The site on this target puts opposite demands close together. A loop carries K24 and D25 side by side, another presents the hydrophobic pair P41 and F42, and a helix end offers K70 and D71, with E78 further along. A binder must bury greasy surface while matching charges that change sign from one residue to the next, and it must also satisfy exposed polar backbone.

The target is a YcfA family protein from an unclassified Parcubacteria group, and the sequence shown may be only one domain of it. The binder is an antibody Fv, with VH and VL numbered sequentially along each chain. Every structure here is a model, and every verdict on binding is a prediction computed from such models, not a measurement.

Target: MGEYANVKIKKLLNFIKRLVSHNKDLQLVQGGRHNYLVKYPFWSRPFPIPFKQRIVSKFIVKDLKEALVKDNICTEEEFDNEFK

Starting design: VH: QVQLLESGGKLVKPGGSLRLSCAASGFTEGVLYDIWIRQAPGKGLEWISYIRRDGDRIIYADSLMGRFTISRDNAKNSLYLQMNSLRTEDTAVYYCARFFNVRDPETGNGKLQDHWGQGTLVTVSS VL: DIVMTQSPLSLPVTPGEPASISCRSSQSLLKSDGFRKLEWYLQKPGQSPQLLIYLASDRASGVPDRFSGSGSGTDFTLKISRVEAEDAGVYYCMQTRDDPRTFGGGTKVEIK

Backbone model:
């Protein structure tokens, strides 16, 4: 599928920042020189988002969507309205 | 509506085995993890085990000494507790519980929500 | 294992009065993610347990505002601002910081 093939890192991070502003349990922190970490207390480990490249891998975007939607941190509609 | 129903509790002899089941219905999205706890007659709560929704993390109480195994069958929406080498101190009511992230429609904040079965009695006696 | 110690063991309360229950852990419950890994549960007579508070201070879905949790690394408090008849039961704290998870011994709240 070609879904999420052109997601810009700035747009993705801005979406996550909006989720963080409304969800006190969700955190976005810089994990290293070239990645951010999305943290949620009920995940076994943080979700890394590399930001060295301007376009985020579609596989990372799909995996992030699944993690957020499956735990009801956002809805599928909210995510897809932003990135499809 | 969400329901959890435990079954399988009965009288068994020491050294025996027993499998408890916990059937879930009415659940939709936001499942985070399931647990088993137990309560010996007249005693407090004891945590037994935890299983993440995807099964990628499973934790047991040290007191079980590897005798119990938690598992899930996602097709049947069921949680299981296999208990082996049972001892008299395992006599208790066993409860299963499922934990969800639910969103407050007013704020968008997630909150934890729990659902419990009514318990099933396991008696280990000669 | 982290030992959880509750006090008092029993707490008689008049309806409308406040109640306070203490829970002390043998180790800090603050984790590197910044959250305090402490939960409070209520078991009403003849019922299964129910979650009241998680992450030390967050109310579970549907839990009334009269319940509040607070605390620091090892000392935690559950407060009920005005006790109601349906609040009777045994209150347990449980740490989720380390495996295995461990419950406190319980505090029985009786309504007079």
């Amino acid at each position: 599928m070609g879904e999420y093939a052109n997601v810009k890192i700035k747009k993705l991070l801005n979406f996550i920042k909006r989720l963080v502003s409304h969800n006190k349990d969700l955190q976005l922190v810089q994990g290293g020189r070239h990645n951010y970490l999305v943290k949620y207390p009920f995940w076994s480990r943080p979700f890394p988002i590399p930001f060295k490249q301007r376009i985020v891998s579609k596989f990372i975007v799909k995996d992030l969507k699944e993690a957020l939607v499956k735990d009801n941190i956002c809805t599928e509609e909210e995510f897809d309205n932003e990135f499809k | 509506q969400v329901q959890l129903l435990e079954s399988g509790g009965k009288l068994v002899k020491p050294g025996g085995s027993l499998r408890l089941s916990c059937a879930a219905s009415g659940f939709t999205e936001g499942v985070l993890y399931d647990i088993w706890i137990r309560q010996a007659p007249g005693k407090g709560l004891e945590w037994i085990s935890y299983i993440r929704r995807d099964g990628d993390r499973i934790i047991y109480a040290d007191s079980l000494m590897g005798r119990f195994t938690i598992s899930r069958d996602n097709a049947k929406n069921s949680l299981y507790l296999q208990m082996n080498s049972l001892r008299t101190e395992d006599t208790a009511v066993y409860y299963c519980a499922r934990f969800f992230n639910v969103r407050d429609p007013e704020t968008g904040n997630g909150k934890l929500q729990d659902h419990w079965g009514q318990g099933t009695l396991v008696t280990v006696s000669s | 294992d982290i030992v959880m110690t509750q006090s008092p063991l029993s707490l008689p309360v008049t309806p409308g009065e406040p109640a306070s229950i203490s829970c002390r852990s043998s180790q800090s419950l603050l984790k590197s993610d910044g959250f305090r890994k402490l939960e409070w549960y209520l078991q009403k007579p003849g019922q299964s347990p129910q979650l009241l508070i998680y992450l030390a201070s967050d109310r579970a879905s549907g839990v009334p505002d009269r319940f509040s949790g607070s605390g620091s690394g090892t000392d935690f408090t559950l407060k009920i601002s005005r006790v109601e008849a349906e609040d009777a039961g045994v209150y347990y704290c449980m740490q989720t910081r380390d495996d295995p998870r461990t419950f406190g011994g319980g505090t029985k709240v009786e309504i007079k």

The starting design is the first template. Each candidate edits the current template and replaces it only if predicted to bind better.

## Candidate 1: VH R52M, R53D and R103K

In the template, VH R52 and R53 both form salt bridges with target D71. R52 also hydrogen-bonds to the backbone of F42, and R53 to that of K70. VH R103 packs against N72 and pairs with E78.

Shown here is the binder carrying all three edits, which is predicted to underperform the template by a wide margin. The model settles on no reliable pose, so the new contacts cannot be read. Replacing two arginines near D71, one with an acid, plausibly costs charge pairing, but the edits cannot be separated. The template stays.

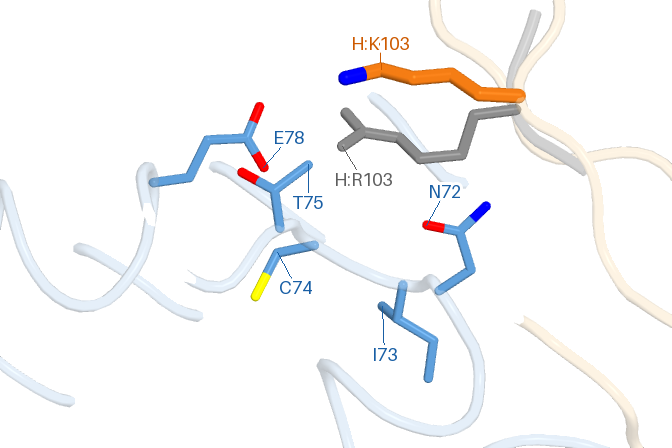
VH R103K near target residues N72, I73, C74, T75 and E78, with the old side chain gray, the new one orange and the target's residues blue; the variant is laid onto the earlier design's pose. Only one of the repeated predictions is pictured each time, with dashes for its possible hydrogen bonds; the text follows the consensus of the predictions, so the two can differ.

## Candidate 2: VH G110T, VH L112I and VL D58R

VH G110 makes a backbone hydrogen bond to N23, and VH L112 packs on F42. VL D58 pairs with K24 but sits close to D25, which has the same charge.

Assessed together, the three edits give a binder predicted to outperform the template by a wide margin. VL R58 now pairs with D25 while still packing on K24, T110 hydrogen-bonds to N23, and I112 keeps the F42 contact. Exchanging a like-charge clash for a salt bridge is a likely contributor, though no edit is isolated. This candidate becomes the template.

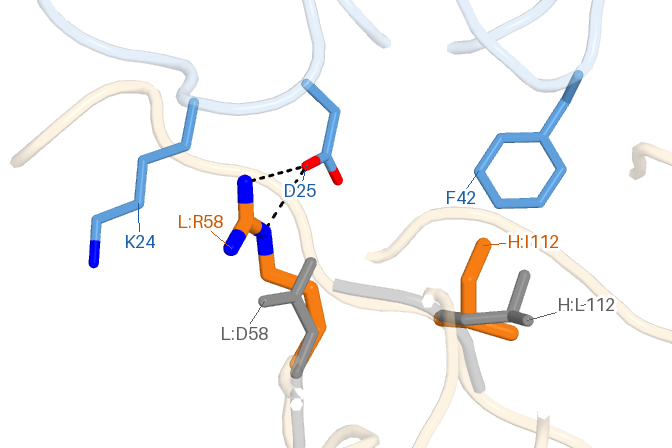
VL D58R and VH L112I near target residues K24, D25 and F42.

## Candidate 3: VH G30K and VL R58V

VH G30 lies lightly against K70, D71 and N72. VL R58 packs on K24 and pairs with D25.

Following these edits, binding to the target is predicted to be greatly reduced. No trustworthy pose emerges, so the contacts of K30 and V58 stay unknown. Valine cannot form the salt bridge to D25, and a lysine at VH 30 brings positive charge towards K70; either may matter. The template stays.

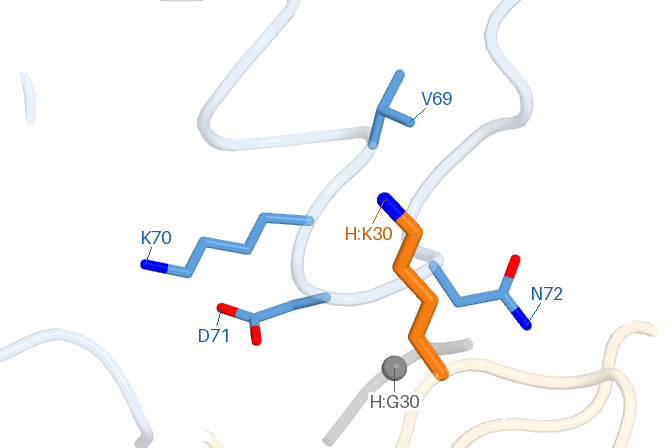
VH G30K near target residues V69, K70, D71 and N72.

## Candidate 4: VL R58N and A60Y

VL R58 again starts with its K24 packing and D25 salt bridge. VL A60 has no steady contact with the target.

The pair R58N and A60Y is predicted to be unfavorable for binding. N58 keeps a hydrogen bond to D25 but has no charge to pair with it, a plausible reason for the loss. Y60 finds no steady contact. Elsewhere, VH R52 regains a salt bridge with D71 as VH R53 loses its own, and VL F35 no longer packs on D25. The template stays.

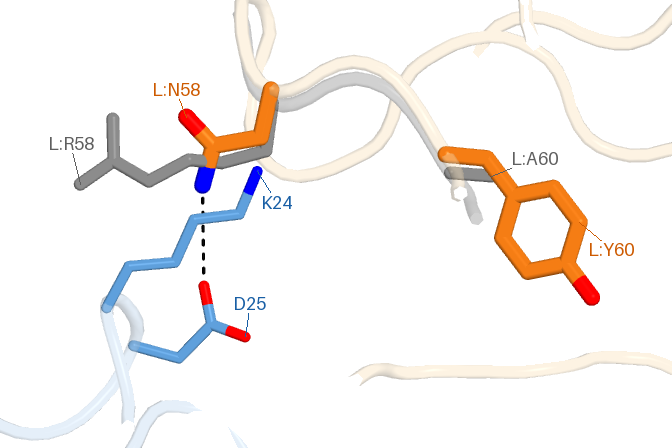
VL R58N and A60Y near target residues K24 and D25, with the old binder laid onto the new pose.

## Candidate 5: VH R52E, VH G108P and VL F35M

VH R52 hydrogen-bonds to the backbone of F42, VH G108 lies lightly against H22 and N23, and VL F35 packs on D25 and P41.

Binding after these edits is predicted to be worse than that of the template. E52 only grazes S44. P108 now packs on H22, and M35 holds D25 and P41 while adding Q27, but VH T107 loses its backbone hydrogen bond to H22. With contacts both gained and lost, the model does not show which edit is responsible. The template stays.

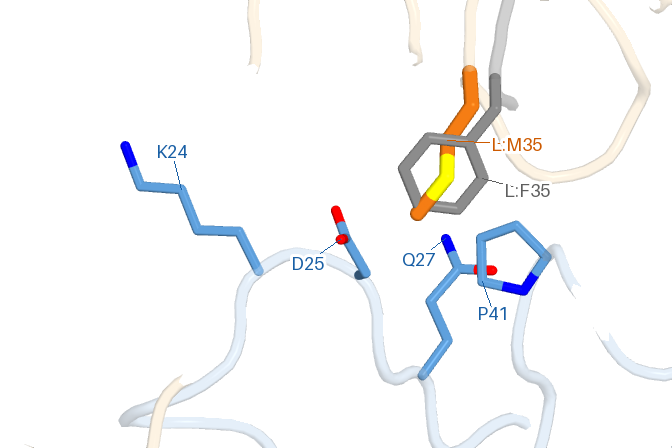
VL F35M near target residues K24, D25, Q27 and P41.

## Candidate 6: VL Y54G

VL Y54, a framework residue, packs its aromatic ring on F42. This edit stands alone.

Y54G yields a binder that, compared to the template, is predicted to grip the target far less firmly. G54 has no steady contact with the target. New packing by VH N109 on H22 and VL L55 on D25 does not make up for it. The likely reason is the loss of aromatic surface against F42. The template stays.

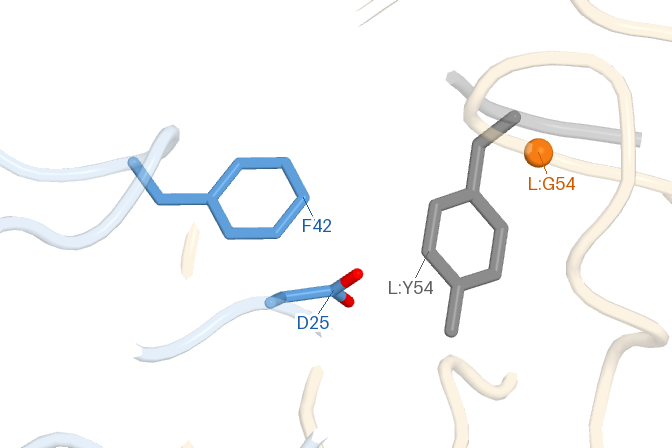
VL Y54G near target residues D25 and F42.

## Candidate 7: VH N109Q

VH N109 has only light contact with H22, N23 and K24. This is also a single edit.

Shown here is the binder carrying N109Q, which is predicted to outperform the template. Q109 hydrogen-bonds to N23 and to the backbone of K24, packs on N23, and pairs backbone to backbone with H22. VH T107 loses its backbone hydrogen bond to H22 in exchange. The longer side chain, with the same amide group, probably reaches partners that asparagine does not. This candidate becomes the template.

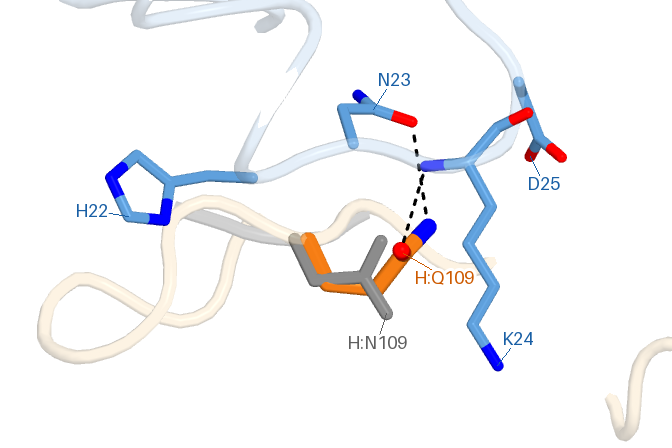
VH N109Q near target residues H22, N23, K24 and D25.

## Candidate 8: VH G30P and I112T

VH G30 now shares a backbone-to-backbone hydrogen bond with K70, and VH I112 packs on F42.

Assessed together, G30P and I112T give a binder predicted to underperform the template. P30 packs on K70 without the backbone bond, and T112 makes only slight contact with F42. VH N101 also loses its hydrogen bonds to Y40 and to the backbone of D71, despite new polar contacts to N72 from VH E29 and T110. The smaller hydrophobic surface at 112 may contribute. The template stays.

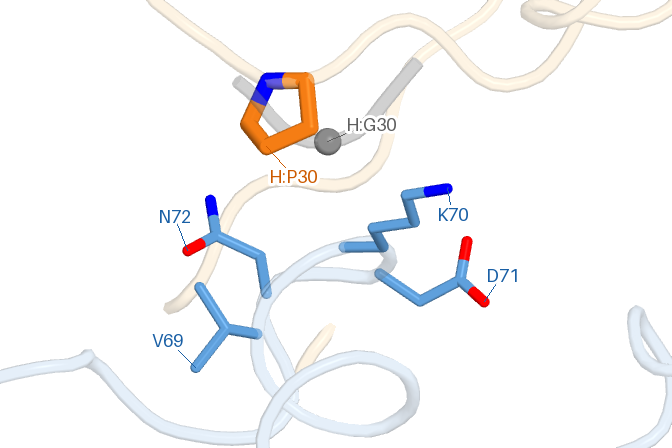
VH G30P near target residues V69, K70, D71 and N72.

## Candidate 9: VH R52I and VL K37R

VH R52 hydrogen-bonds to the backbone of F42. VL K37 has only marginal contact with P41.

Following these edits, binding to the target is predicted to be enhanced. I52 has no steady contact, so the F42 backbone bond is gone. R37 packs on P41 and hydrogen-bonds to its backbone, and VL R58 gains a hydrogen bond to the backbone of K24. The new VL contacts are the likelier source of the gain, but the edits were not separated. This candidate becomes the template.

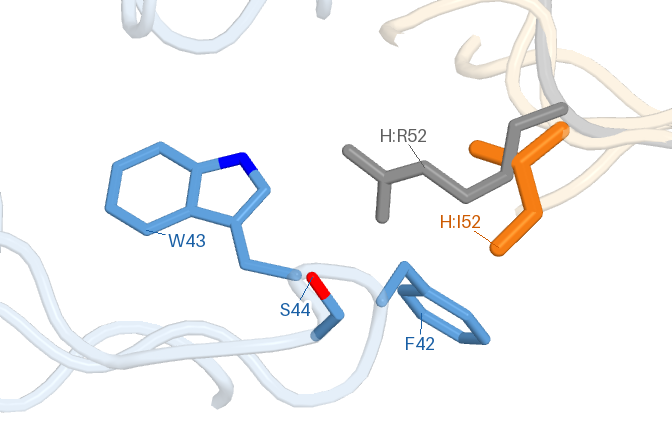
VH R52I near target residues F42, W43 and S44.

## Candidate 10: VH R103I and VL L55V

VH R103 packs on N72 and C74, hydrogen-bonds to the backbone of I73, and pairs with E78. VL L55 packs on P41 and F42.

Together, R103I and L55V are predicted to be highly unfavorable for binding. The model offers no dependable pose from which to read new contacts. Isoleucine cannot pair with E78, which probably hurts, though L55V may share the blame. The template stays.

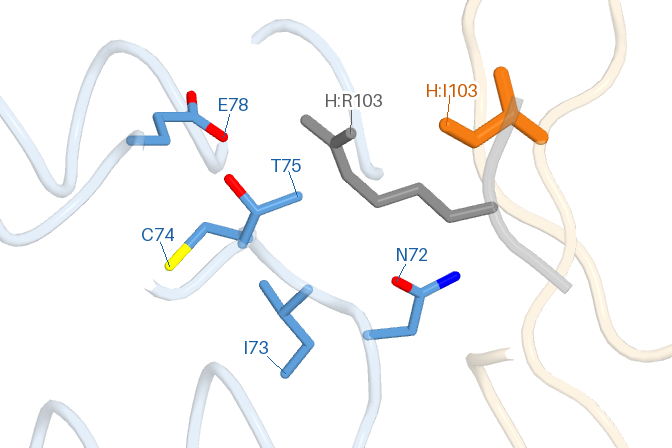
VH R103I near target residues N72, I73, C74, T75 and E78.

## Candidate 11: VH R53K and Q109I

VH R53 packs on K70. VH Q109 holds the H22–K24 stretch through its hydrogen bonds and its packing on N23.

Binding after these edits is predicted to be worse than that of the template. K53 hardly meets K70, and I109 has only a faint contact with H22. Isoleucine's side chain cannot hydrogen-bond, which plausibly explains part of the loss. VL R58 also gives up its bond to the K24 backbone. The template stays.

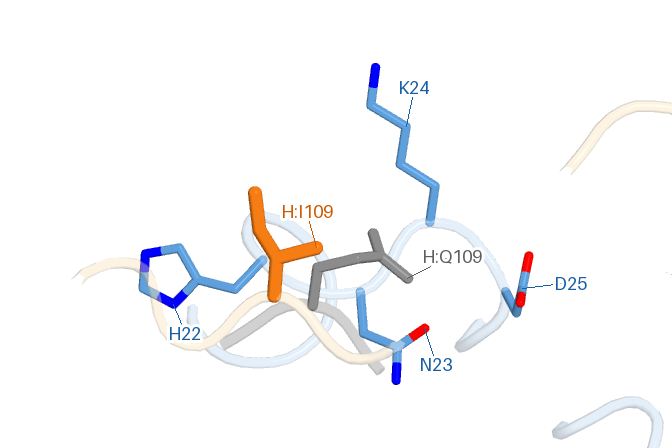
VH Q109I near target residues H22, N23, K24 and D25.

## Candidate 12: VH R53D and T107S

VH R53 packs on K70, while VH T107 lies lightly against H22.

R53D with T107S yields a binder predicted to grip the target far less firmly than the template. D53 has no steady contact, and S107 touches H22 as lightly as threonine did. VH L32 no longer packs on D71, and Q109 loses its hydrogen bond to N23. An acid placed near D71 may be repelled, although the contacts do not prove it. The template stays.

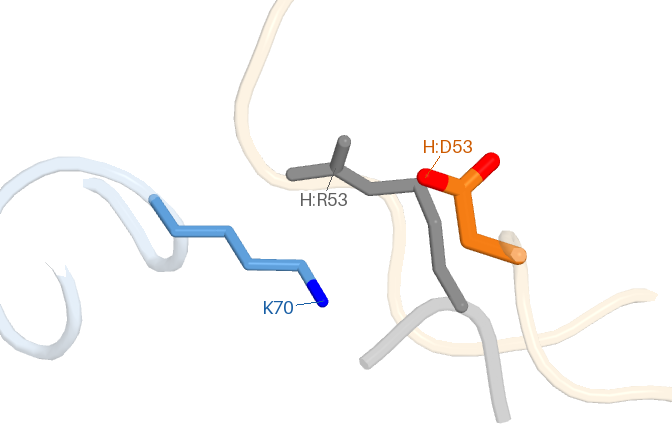
VH R53D near target residue K70.

## Candidate 13: VH D54N, VH T107V and VL D33Y

VH D54 forms a salt bridge with K70, VH T107 brushes H22, and VL D33 makes a backbone hydrogen bond to Q27.

Shown here is the binder carrying these edits, which is predicted to fall far below the template. The modelled pose itself changes: Y33 now packs on K65 and E66 and hydrogen-bonds to the backbone of K62, while N54 and V107 have no steady contact. Asparagine cannot replace the charge pairing with K70, but the shifted pose prevents assigning a cause. The template stays.

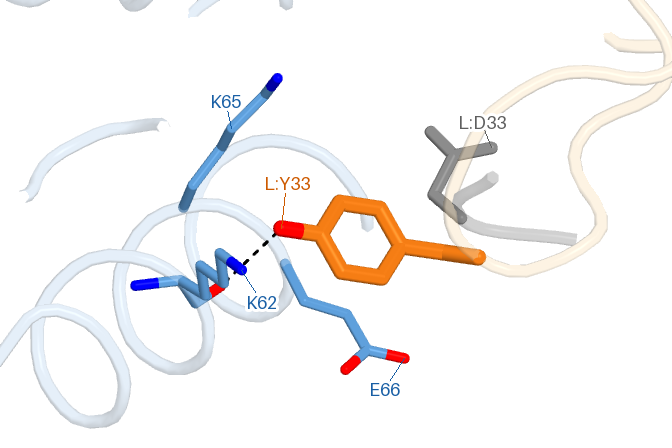
VL D33Y near target residues K62, K65 and E66, with the old binder laid onto the new pose.

## Candidate 14: VH G108A and VL Y54N

VH G108 rests lightly on H22 and N23, and VL Y54 packs on F42.

Assessed together, these edits give a binder predicted to underperform the template by a wide margin. A108 packs on H22, but N54 makes only slight contact with F42, and VH Q109 loses its hydrogen bonds to H22, N23 and K24. Losing the aromatic ring at VL 54 is a likely part of the cause. The template stays.

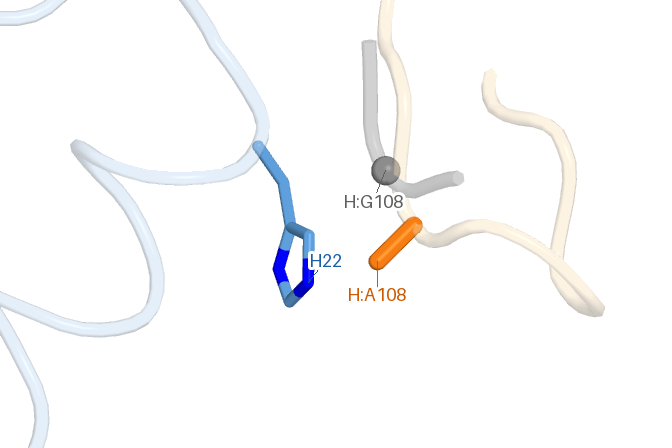
VH G108A near target residue H22.

## Candidate 15: VH T107N and VL L55R

VH T107 barely meets H22, and VL L55 packs on P41 and F42.

Following these edits, binding to the target is predicted to be reduced. R55 pairs with D25 and still packs on P41, but not on F42; N107 has no steady contact. VH Q109 loses its hydrogen bonds to H22 and N23, and VH R103 its packing on N72. A new salt bridge apparently does not repay the lost hydrophobic contact and the disruption elsewhere. The template stays.

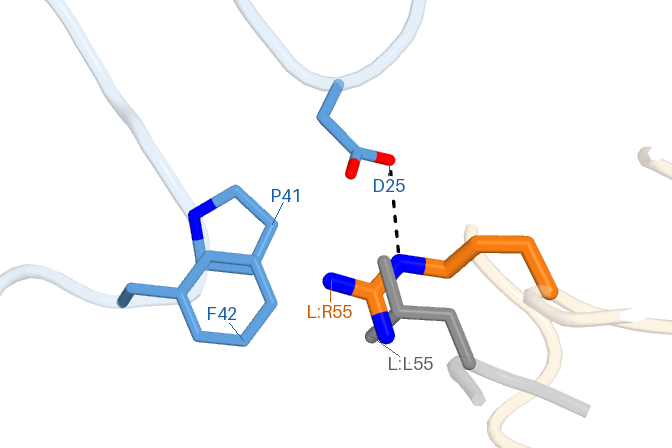
VL L55R near target residues D25, P41 and F42.

## What this site asks for

The best design overall is candidate 9, which carries VH R52I, N109Q, G110T and L112I with VL K37R and D58R. It is predicted to bind far better than the starting design.

Final design: VH: QVQLLESGGKLVKPGGSLRLSCAASGFTEGVLYDIWIRQAPGKGLEWISYIIRDGDRIIYADSLMGRFTISRDNAKNSLYLQMNSLRTEDTAVYYCARFFNVRDPETGQTKIQDHWGQGTLVTVSS VL: DIVMTQSPLSLPVTPGEPASISCRSSQSLLKSDGFRRLEWYLQKPGQSPQLLIYLASRRASGVPDRFSGSGSGTDFTLKISRVEAEDAGVYYCMQTRDDPRTFGGGTKVEIK

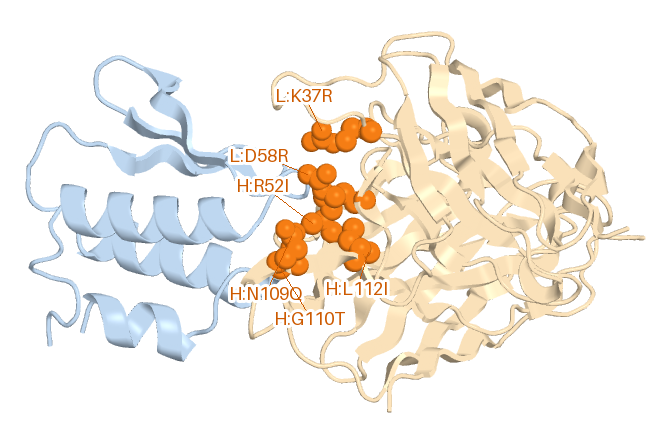
The whole final complex, with the target pale blue, the binder pale orange, and the side chains that differ from the start shown as orange spheres.

The predictions favor an aromatic residue at VL 54, against F42. This is the firmest lesson, because Y54G was tried alone. They also favor a long amide at VH 109, where N109Q was likewise a single edit and glutamine reaches N23 and the K24 backbone.

Other lessons rest on combined edits. VL 58 appears to want a positive charge facing D25, since aspartate, valine and asparagine all appear in weaker designs. VH 103 seems to want arginine, near E78. VH 53 also seems best as arginine, and acid there looks risky. VL 55 and VH 112 suit hydrophobic side chains facing F42, and VL 37 may suit arginine beside P41. VH 52 can apparently do without its arginine.

What to avoid, then, is removing hydrophobic surface around F42, placing acid beside D25 or D71, and assuming that a new contact repays the ones it displaces.